Mutating a nanobody against a WG repeat-containing protein

The target, a WG repeat-containing protein from Gammaproteobacteria: MKIAIFTLLLLSSFSIRANETCAYFAKETIQNKFPEWQSYDNCATYKGRILNVLPNHLSKVAFDVSGLAPFWASGHYFYLKEDGNFLSVIPFDNGADTFREGLVRSVINSKIAYFNQELQMVIPPKYDWGWPFYNGRALVCTGCKISEPDDDGHKPVKGGVWGYINKSGKEVVTVKFNQTEVPD

The starting nanobody, numbered sequentially along the chain rather than by an antibody scheme: QVQLQESGGGLVQAGGSLRLSCAASGRTFSLLQMGWFRQAPGKEREFVAAVDLLEDITYYADSVKGRFTISRDNAKNTVFLQMNSLKPEDTAVYYCAGNNAYGNPYLARSFSYWGKGTQVTVSS

Predicted complex (target, then binder):
Amino acid sequence: MKIAIFTLLLLSSFSIRANETCAYFAKETIQNKFPEWQSYDNCATYKGRILNVLPNHLSKVAFDVSGLAPFWASGHYFYLKEDGNFLSVIPFDNGADTFREGLVRSVINSKIAYFNQELQMVIPPKYDWGWPFYNGRALVCTGCKISEPDDDGHKPVKGGVWGYINKSGKEVVTVKFNQTEVPD
Amino acid sequence: QVQLQESGGGLVQAGGSLRLSCAASGRTFSLLQMGWFRQAPGKEREFVAAVDLLEDITYYADSVKGRFTISRDNAKNTVFLQMNSLKPEDTAVYYCAGNNAYGNPYLARSFSYWGKGTQVTVSS
Repeated sequence: MKIAIFTLLLLSSFSIRANETCAYFAKETIQNKFPEWQSYDNCATYKGRILNVLPNHLSKVAFDVSGLAPFWASGHYFYLKEDGNFLSVIPFDNGADTFREGLVRSVINSKIAYFNQELQMVIPPKYDWGWPFYNGRALVCTGCKISEPDDDGHKPVKGGVWGYINKSGKEVVTVKFNQTEVPD
Repeated sequence: QVQLQESGGGLVQAGGSLRLSCAASGRTFSLLQMGWFRQAPGKEREFVAAVDLLEDITYYADSVKGRFTISRDNAKNTVFLQMNSLKPEDTAVYYCAGNNAYGNPYLARSFSYWGKGTQVTVSS
């Protein structure tokens, strides 16, 4: 009579985070004069709000004259600095949000905040949504929601009350108007 | 232009407690991360604890988890390190660090601002 000892293996919730896929523009080389946005396996982790890029990938990233590069890892878009500093940014127009009038958008505690090209916060998180700056102002809202995608795949922002802020975050049109009624 | 000033260091017996404070002054609005590092004689500066100031997310070195607690007051200009169950190997100069961008808080090079340090000595 053979007794099969079933050893119950407690699968520890030990998440050994292997490095994951990332994407970036690589530096121009003699062999590749026009590098494209490309994915790389075994490249980076984004765990606990910490972006960690393997040194062999970080050294290949093409940084612009401000020392910035767009970067993608773990379903998130970032701007990455040469020193390893980073900012998670919203996706916009098929990529990382772009700087408009020197400011880019991030989501902190489910609110929109605006950061400069040094990745320093200029406008702290206050509004549920905020559009890019145009002519010194950004359209912002409270109590608004990102809707389900429409027929074009866009996610309209609806509801709540709206106004304008300037580049220092001061309301130049008070956030109290229905979306279609915001004064110019 | 952020200045950091540590306080609360001193001599304590093993098993004892200390509370370190770090007061930030200057343009503190832009601070996004603060932390504590320590350096024992003949050793490299090592990470102890950090906090993401807007999200209240905390990070700890494995060697201090469960014994040390990082916190901050409501004014957001001061962070604390409560150190309990102190051991002789906790003896070091403790440095407060700050950054006005997001970096990897486990790495000293992520931090732009540093205090001058406060000595903690744990006697057996």

All structures and binding outcomes here were predicted by computer, not measured.

The first step changed Y to F at position 102, in the binder's CDR3. Predicted affinity fell below that of the starting design, which was kept. Y102 had formed a backbone hydrogen bond with target F86 and rested against target F86, L87 and F115. Phenylalanine preserved all of this and added target I108, but binder L54 lost target P125 and binder E55 no longer packed against target R49. The missing hydroxyl had no evident partner, so the cost may have been indirect.

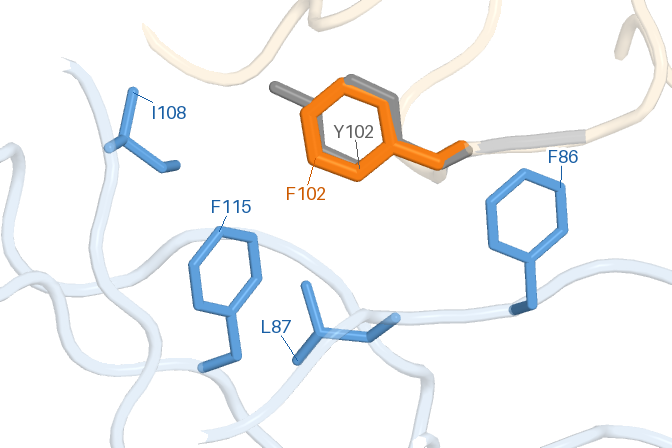
Y to F at binder position 102, with the old side chain gray, the new one orange, and target F86, L87, I108 and F115 blue. Each close-up shows one of several predicted models, with close polar atoms joined by dashes; only those that persist from model to model count as bonds in the text.

Step two combined F to I at position 29, in CDR1, with N to T at position 100, in CDR3. The result was likely a far poorer binder than the starting design and was dropped. Binder F29 had lain against target V122 and P124, and binder N100 against target Q120. The variant could not be placed reliably on the target, and neither mutation could be blamed individually.

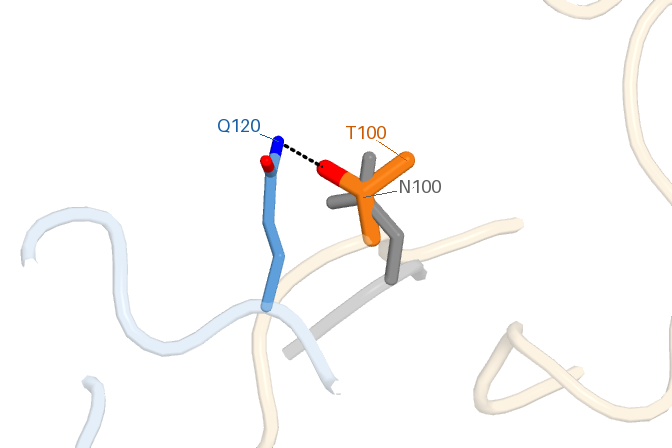
N to T at binder position 100, with target Q120.

Step three changed N to Q at position 100. The model left the interface about as strong as before, so the starting design stayed. The longer amide still touched target Q120 and now hydrogen bonded to it, while binder L54 lost target P125. An added hydrogen bond need not bring a net gain, partly because both partners give up bonds to water.

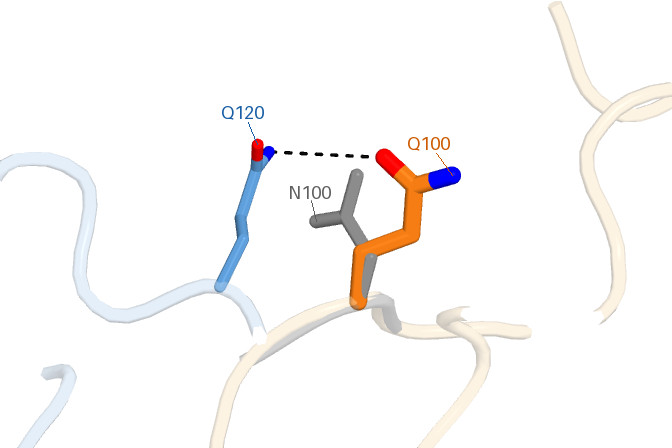
N to Q at binder position 100, with target Q120.

Step four changed N to S at position 99, in CDR3. Predicted binding improved, and this became the best design so far. Asparagine had only grazed target N85, serine made no lasting contact, and binder Y102 lost target F115. These contacts did not explain the gain, although a smaller residue may have let the loop settle more easily.

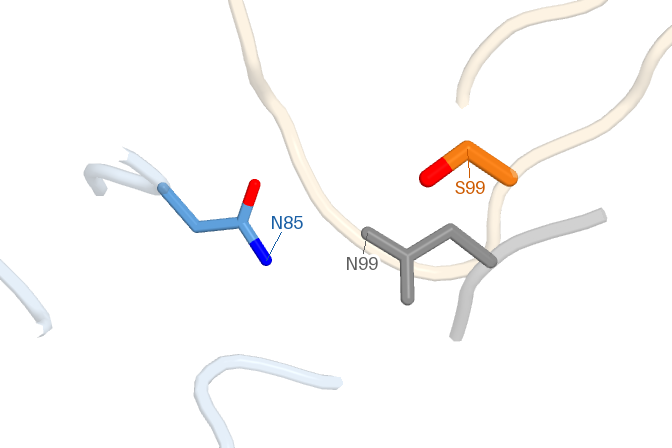
N to S at binder position 99, with target N85.

Step five changed G to L at position 103, in CDR3. Predicted recognition of the target was far poorer than in the best design so far, and glycine stayed. It had sat lightly against target N85 and F86, whereas the leucine variant found no dependable binding position. Glycine fits tight spaces and allows backbone angles that other residues resist, and either property could have mattered beside the backbone hydrogen bond of binder Y102.

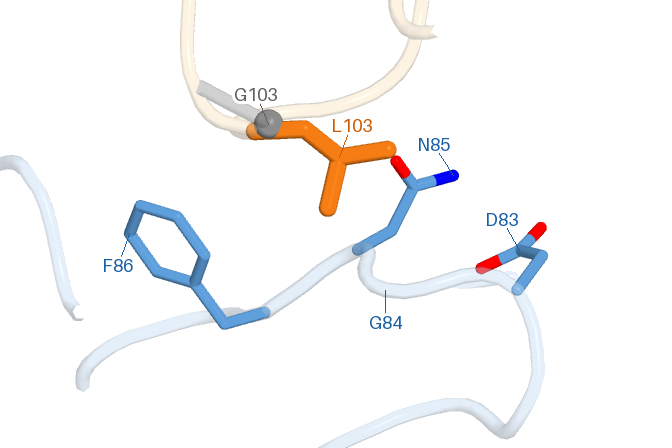
G to L at binder position 103, laid onto the earlier design's pose, with target D83, G84, N85 and F86.

Step six paired Y to A at position 102 with Y to S at position 106, both in CDR3. The binder was expected to grip more loosely than the best design so far, and the pair was dropped. Binder A102 still touched target L87 but left target F86, forming a backbone hydrogen bond with target L119 instead. Binder positions 104 and 106 lost target I50, and N100 lost target Q120. New hydrogen bonds from binder N104 and R109 to target N85 and D83, respectively, apparently could not make up for removing two aromatic rings, whose separate costs remained unknown.

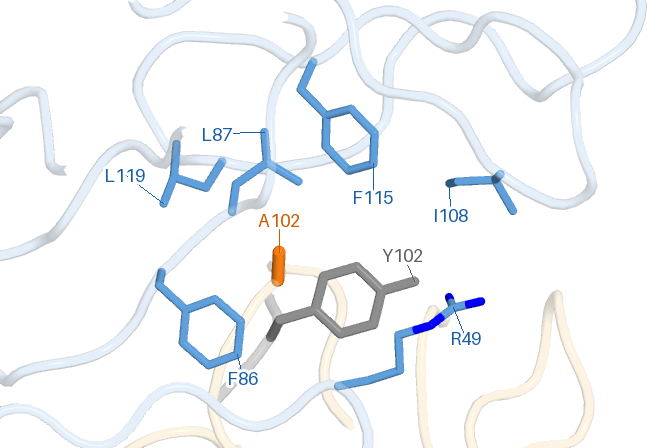
Y to A at binder position 102, with target R49, F86, L87, I108, F115 and L119.

Step seven changed P to V at position 105, in CDR3. Predicted affinity rose above that of the best design so far, and valine was carried forward alongside S99. Both proline and valine leaned on target I50. Binder Y106 left that residue, while binder Y102 regained target F115. Valine may have kept a suitable nonpolar partner for the isoleucine while freeing the backbone from proline's ring.

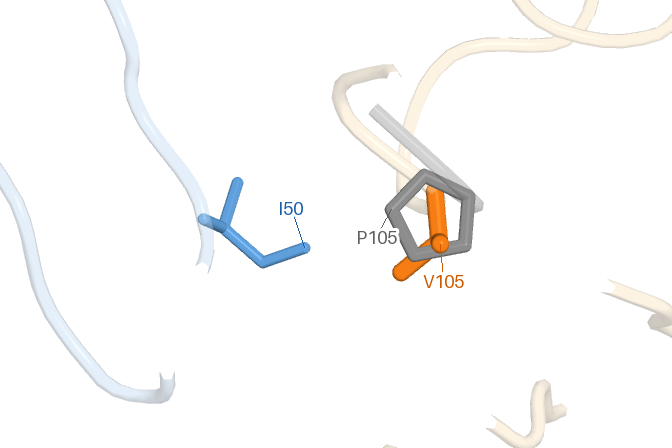
P to V at binder position 105, with target I50.

Step eight combined N to L at position 100 with S to K at position 112, both in CDR3. The variant was likely on par with the best design so far and was not adopted. Leucine lay against target Q120 as asparagine had, suggesting that this contact did not require an amide. Neither residue at binder position 112 engaged the target consistently.

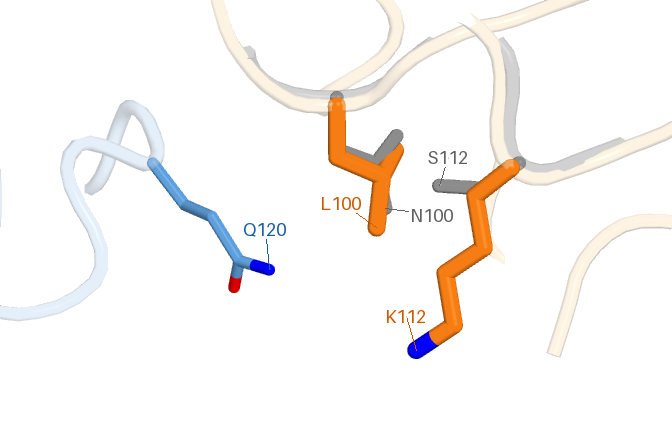
N to L at binder position 100 and S to K at 112, with target Q120.

Step nine changed L to D at position 107, in CDR3. The modelled interface was about as strong as in the best design so far, and leucine stayed. Neither side chain had a persistent partner on the target, which probably explained why trading a hydrophobic group for a charge mattered so little.

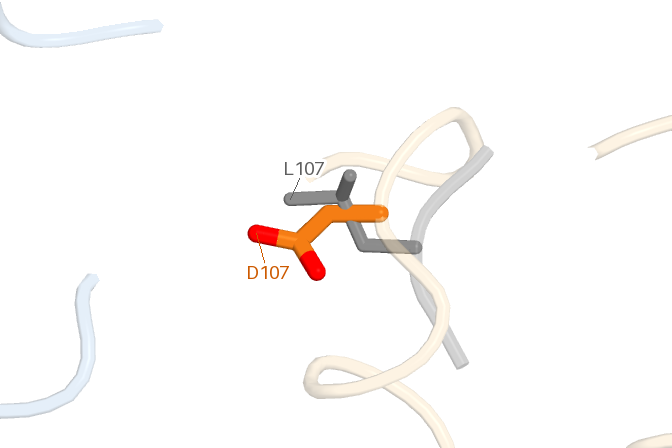
L to D at binder position 107, with no target residue close enough to be drawn.

Step ten changed N to T at position 100, this time alone. Predicted binding was preserved, and the best design so far was unchanged. Threonine replaced packing against target Q120 with a hydrogen bond to it. Binder E55 gained packing against target R49 and N109, while binder A101 lost target N85. This cast suspicion on isoleucine 29, or on the combination, in step two, although the binder had since changed.

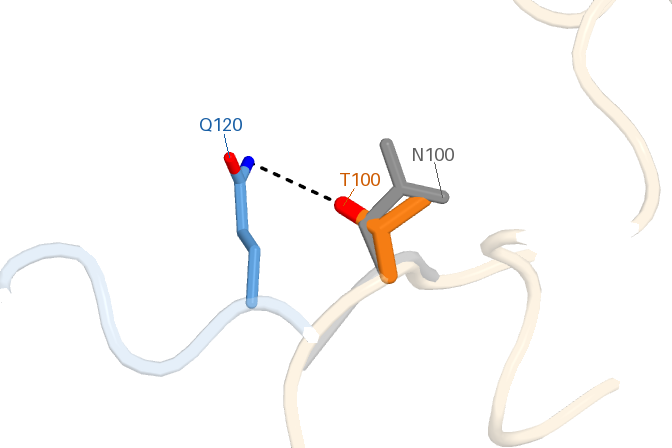
N to T at binder position 100, with target Q120.

Step eleven changed E to Y at position 55, in CDR2. Predicted recognition equalled that of the best design so far, so glutamate stayed. It had formed a salt bridge with target R49, touched target I108 and hydrogen bonded to the backbone of target N109. Tyrosine lay against all three and bonded to the backbones of target V107 and N109, while binder D52 took over the salt bridge. Binder A101 lost target N85, and Y102 lost target L87 and F115. Gains and losses seemed to cancel.

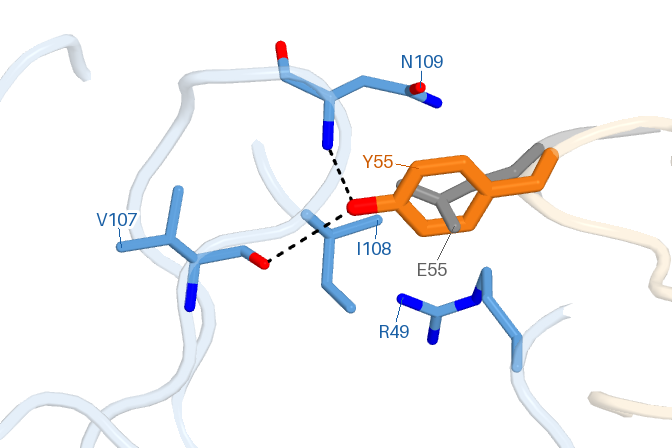
E to Y at binder position 55, with target R49, V107, I108 and N109.

Step twelve changed S to V at position 30, in CDR1. The binder was expected to hold about as tightly as the best design so far, and valine was not kept. Serine had only brushed target M121, and valine gained no hold on it despite being nonpolar. Binder L54 lost its backbone hydrogen bond to target N109 and binder A101 lost target N85, without evident cost.

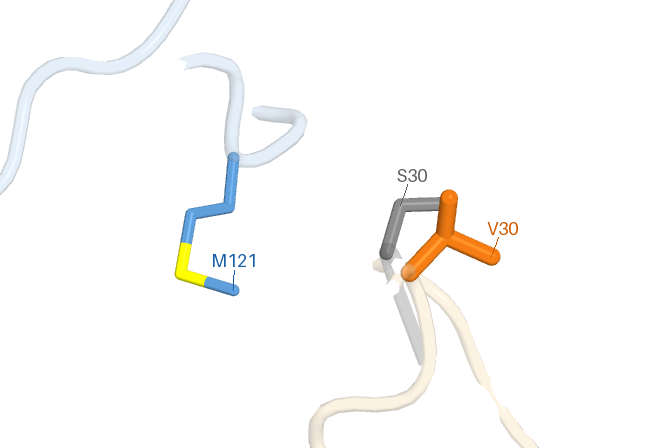
S to V at binder position 30, with target M121.

Step thirteen combined S to G at position 30 with A to V at position 101, in CDR3. Predicted affinity improved over the best design so far, and both mutations were carried forward. Glycine skimmed target M121 much as serine had. Valine kept alanine's contact with target N85 and also reached target L119. That added hydrophobic contact was a plausible source of the gain, but neither mutation was tested alone.

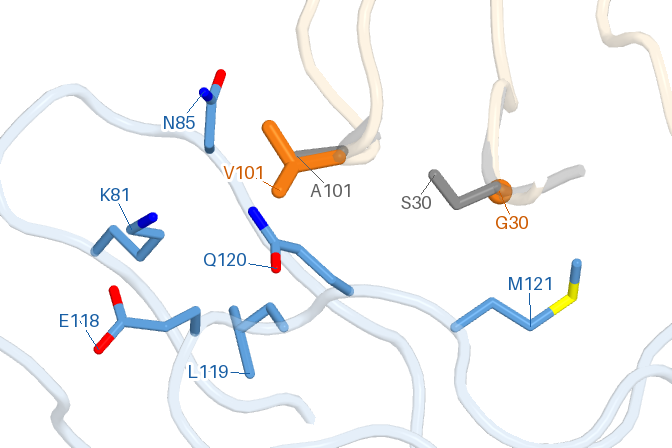
A to V at binder position 101 and S to G at 30, with target K81, N85, E118, L119, Q120 and M121.

Step fourteen paired N to S at position 100 with R to T at position 109, both in CDR3. The variant likely bound about as well as the best design so far and was set aside. Serine made only glancing contact with target L119 and Q120, and threonine gave up arginine's faint contact with target D83. Neither original side chain appeared essential.

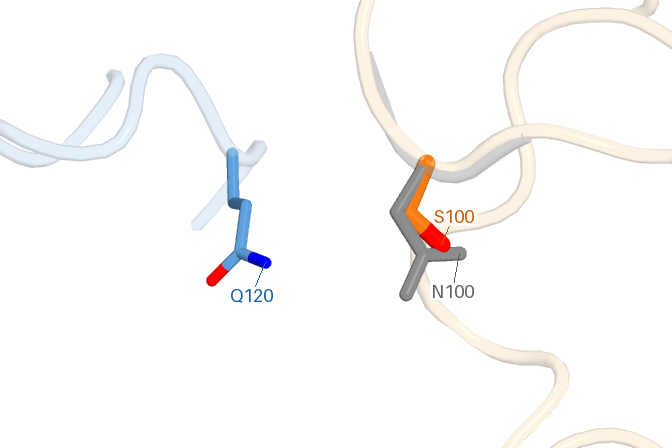
N to S at binder position 100, with target Q120.

Step fifteen changed Y to E at position 102. The modelled interface was weaker than in the best design so far, and tyrosine stayed. Glutamate kept the backbone hydrogen bond and packing with target F86 and gained a salt bridge with target R49. However, it lost target L87, I108 and F115, and binder L54 lost target P125. A charge pair apparently could not replace a ring on this hydrophobic patch, although step one showed that a ring alone did not match tyrosine either.

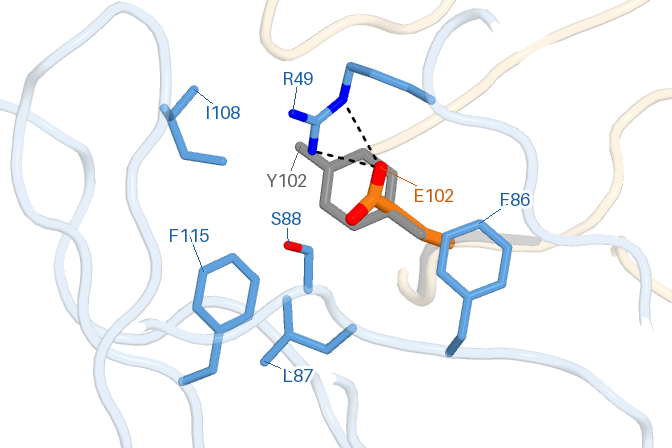
Y to E at binder position 102, with target R49, F86, L87, S88, I108 and F115.

Step sixteen changed L to H at position 32, in CDR1. Predicted binding was impaired relative to the best design so far, and leucine was retained. It had nestled against target M121, a contact that histidine did not maintain, and binder L54 again lost target P125. The flatter, more polar histidine was probably a poorer partner for the nonpolar methionine.

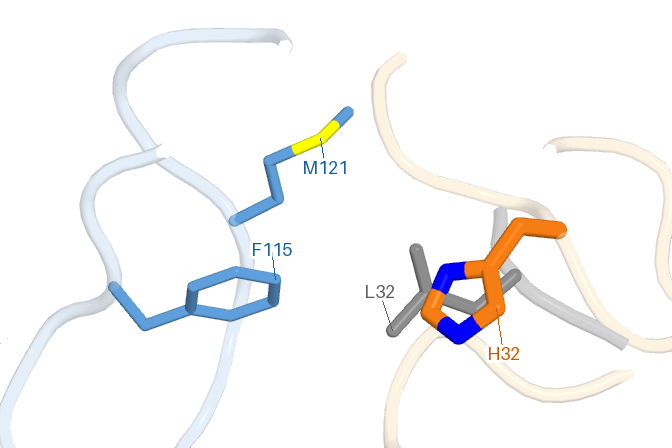
L to H at binder position 32, with target F115 and M121.

Step seventeen changed F to S at position 29. Predicted recognition matched that of the best design so far, which stayed in place. Phenylalanine had covered target M121, V122 and P124, whereas serine only grazed M121. Binder R109 gained a hydrogen bond to the backbone of target D83. The ring thus seemed dispensable here, so its loss alone was an unconvincing explanation for step two.

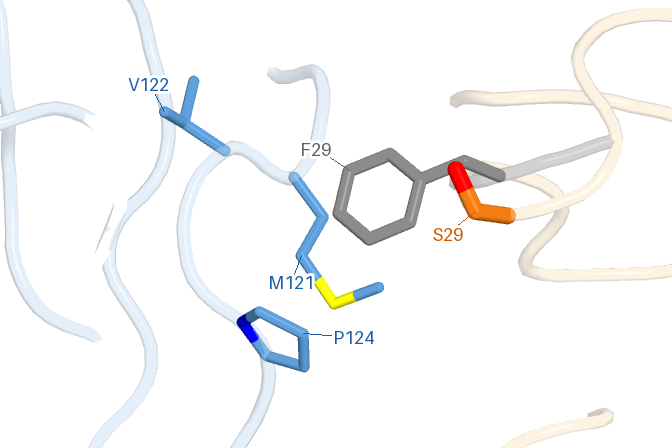
F to S at binder position 29, with target M121, V122 and P124.

Step eighteen changed G to D at position 103. The binder was expected to grip far more loosely than the best design so far, and the mutation was discarded. Glycine had lightly touched target I50, N85 and F86. Aspartate hydrogen bonded to target N85 but brought its negative charge near target D83, the binder shifted, and binder Y102 lost target F115. Repulsion may have contributed, but uncharged leucine had also fared very badly, suggesting a need for glycine's small size or backbone freedom.

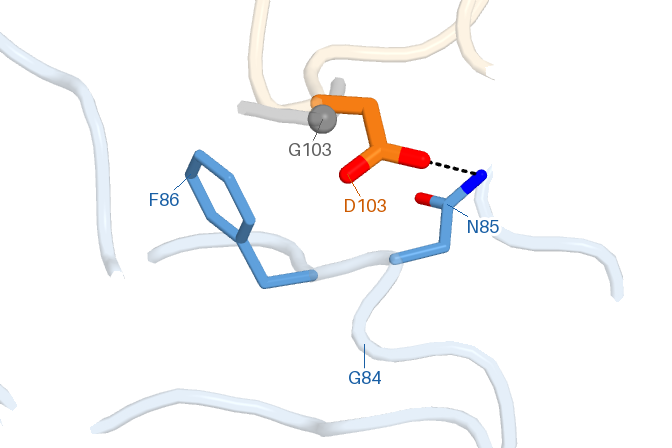
G to D at binder position 103, with target G84, N85 and F86.

The best design overall came from step thirteen and was predicted to bind far better than the start. It carried S to G at position 30, N to S at 99, A to V at 101 and P to V at 105.

Its sequence: QVQLQESGGGLVQAGGSLRLSCAASGRTFGLLQMGWFRQAPGKEREFVAAVDLLEDITYYADSVKGRFTISRDNAKNTVFLQMNSLKPEDTAVYYCAGSNVYGNVYLARSFSYWGKGTQVTVSS

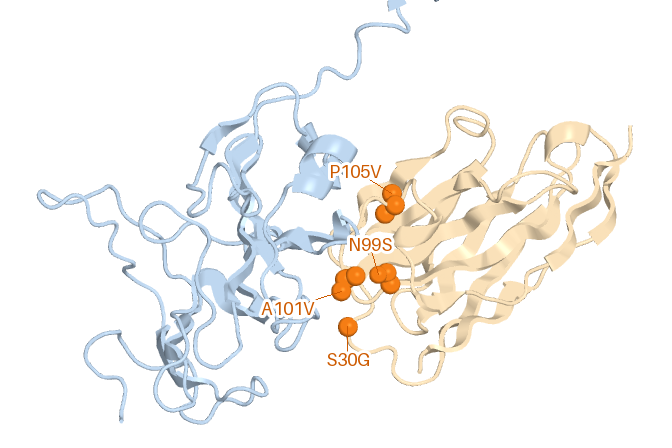
The whole final complex, with the target pale blue, the binder pale orange, and side chains that differ from the start as orange spheres.

Taken together, the predictions favored a binder that met this target's hydrophobic residues with nonpolar or aromatic side chains. In CDR3, they favored tyrosine at 102, bonded through its backbone to target F86 and resting on target F86, L87, I108 and F115, followed by glycine at 103. They also favored valine at 105 against target I50, serine at 99 for unclear reasons, and valine at 101 against target N85 and L119, tested only together with glycine 30. In CDR1, leucine at 32 suited target M121.

In CDR2, binder L54 spanned target I108, M121 and P125, I57 touched target R49, and Y59 engaged target G48 and I50, but none of these was varied. Target R49 accepted either glutamate or tyrosine at binder position 55. Positions 100, 107, 109 and 112 tolerated substitutions, and position 29 tolerated serine.

The predictions argued most strongly against leucine or aspartate at 103 and against combining isoleucine 29 with threonine 100. They also disfavored replacing tyrosine 102, even to gain a salt bridge, and putting histidine in place of leucine 32.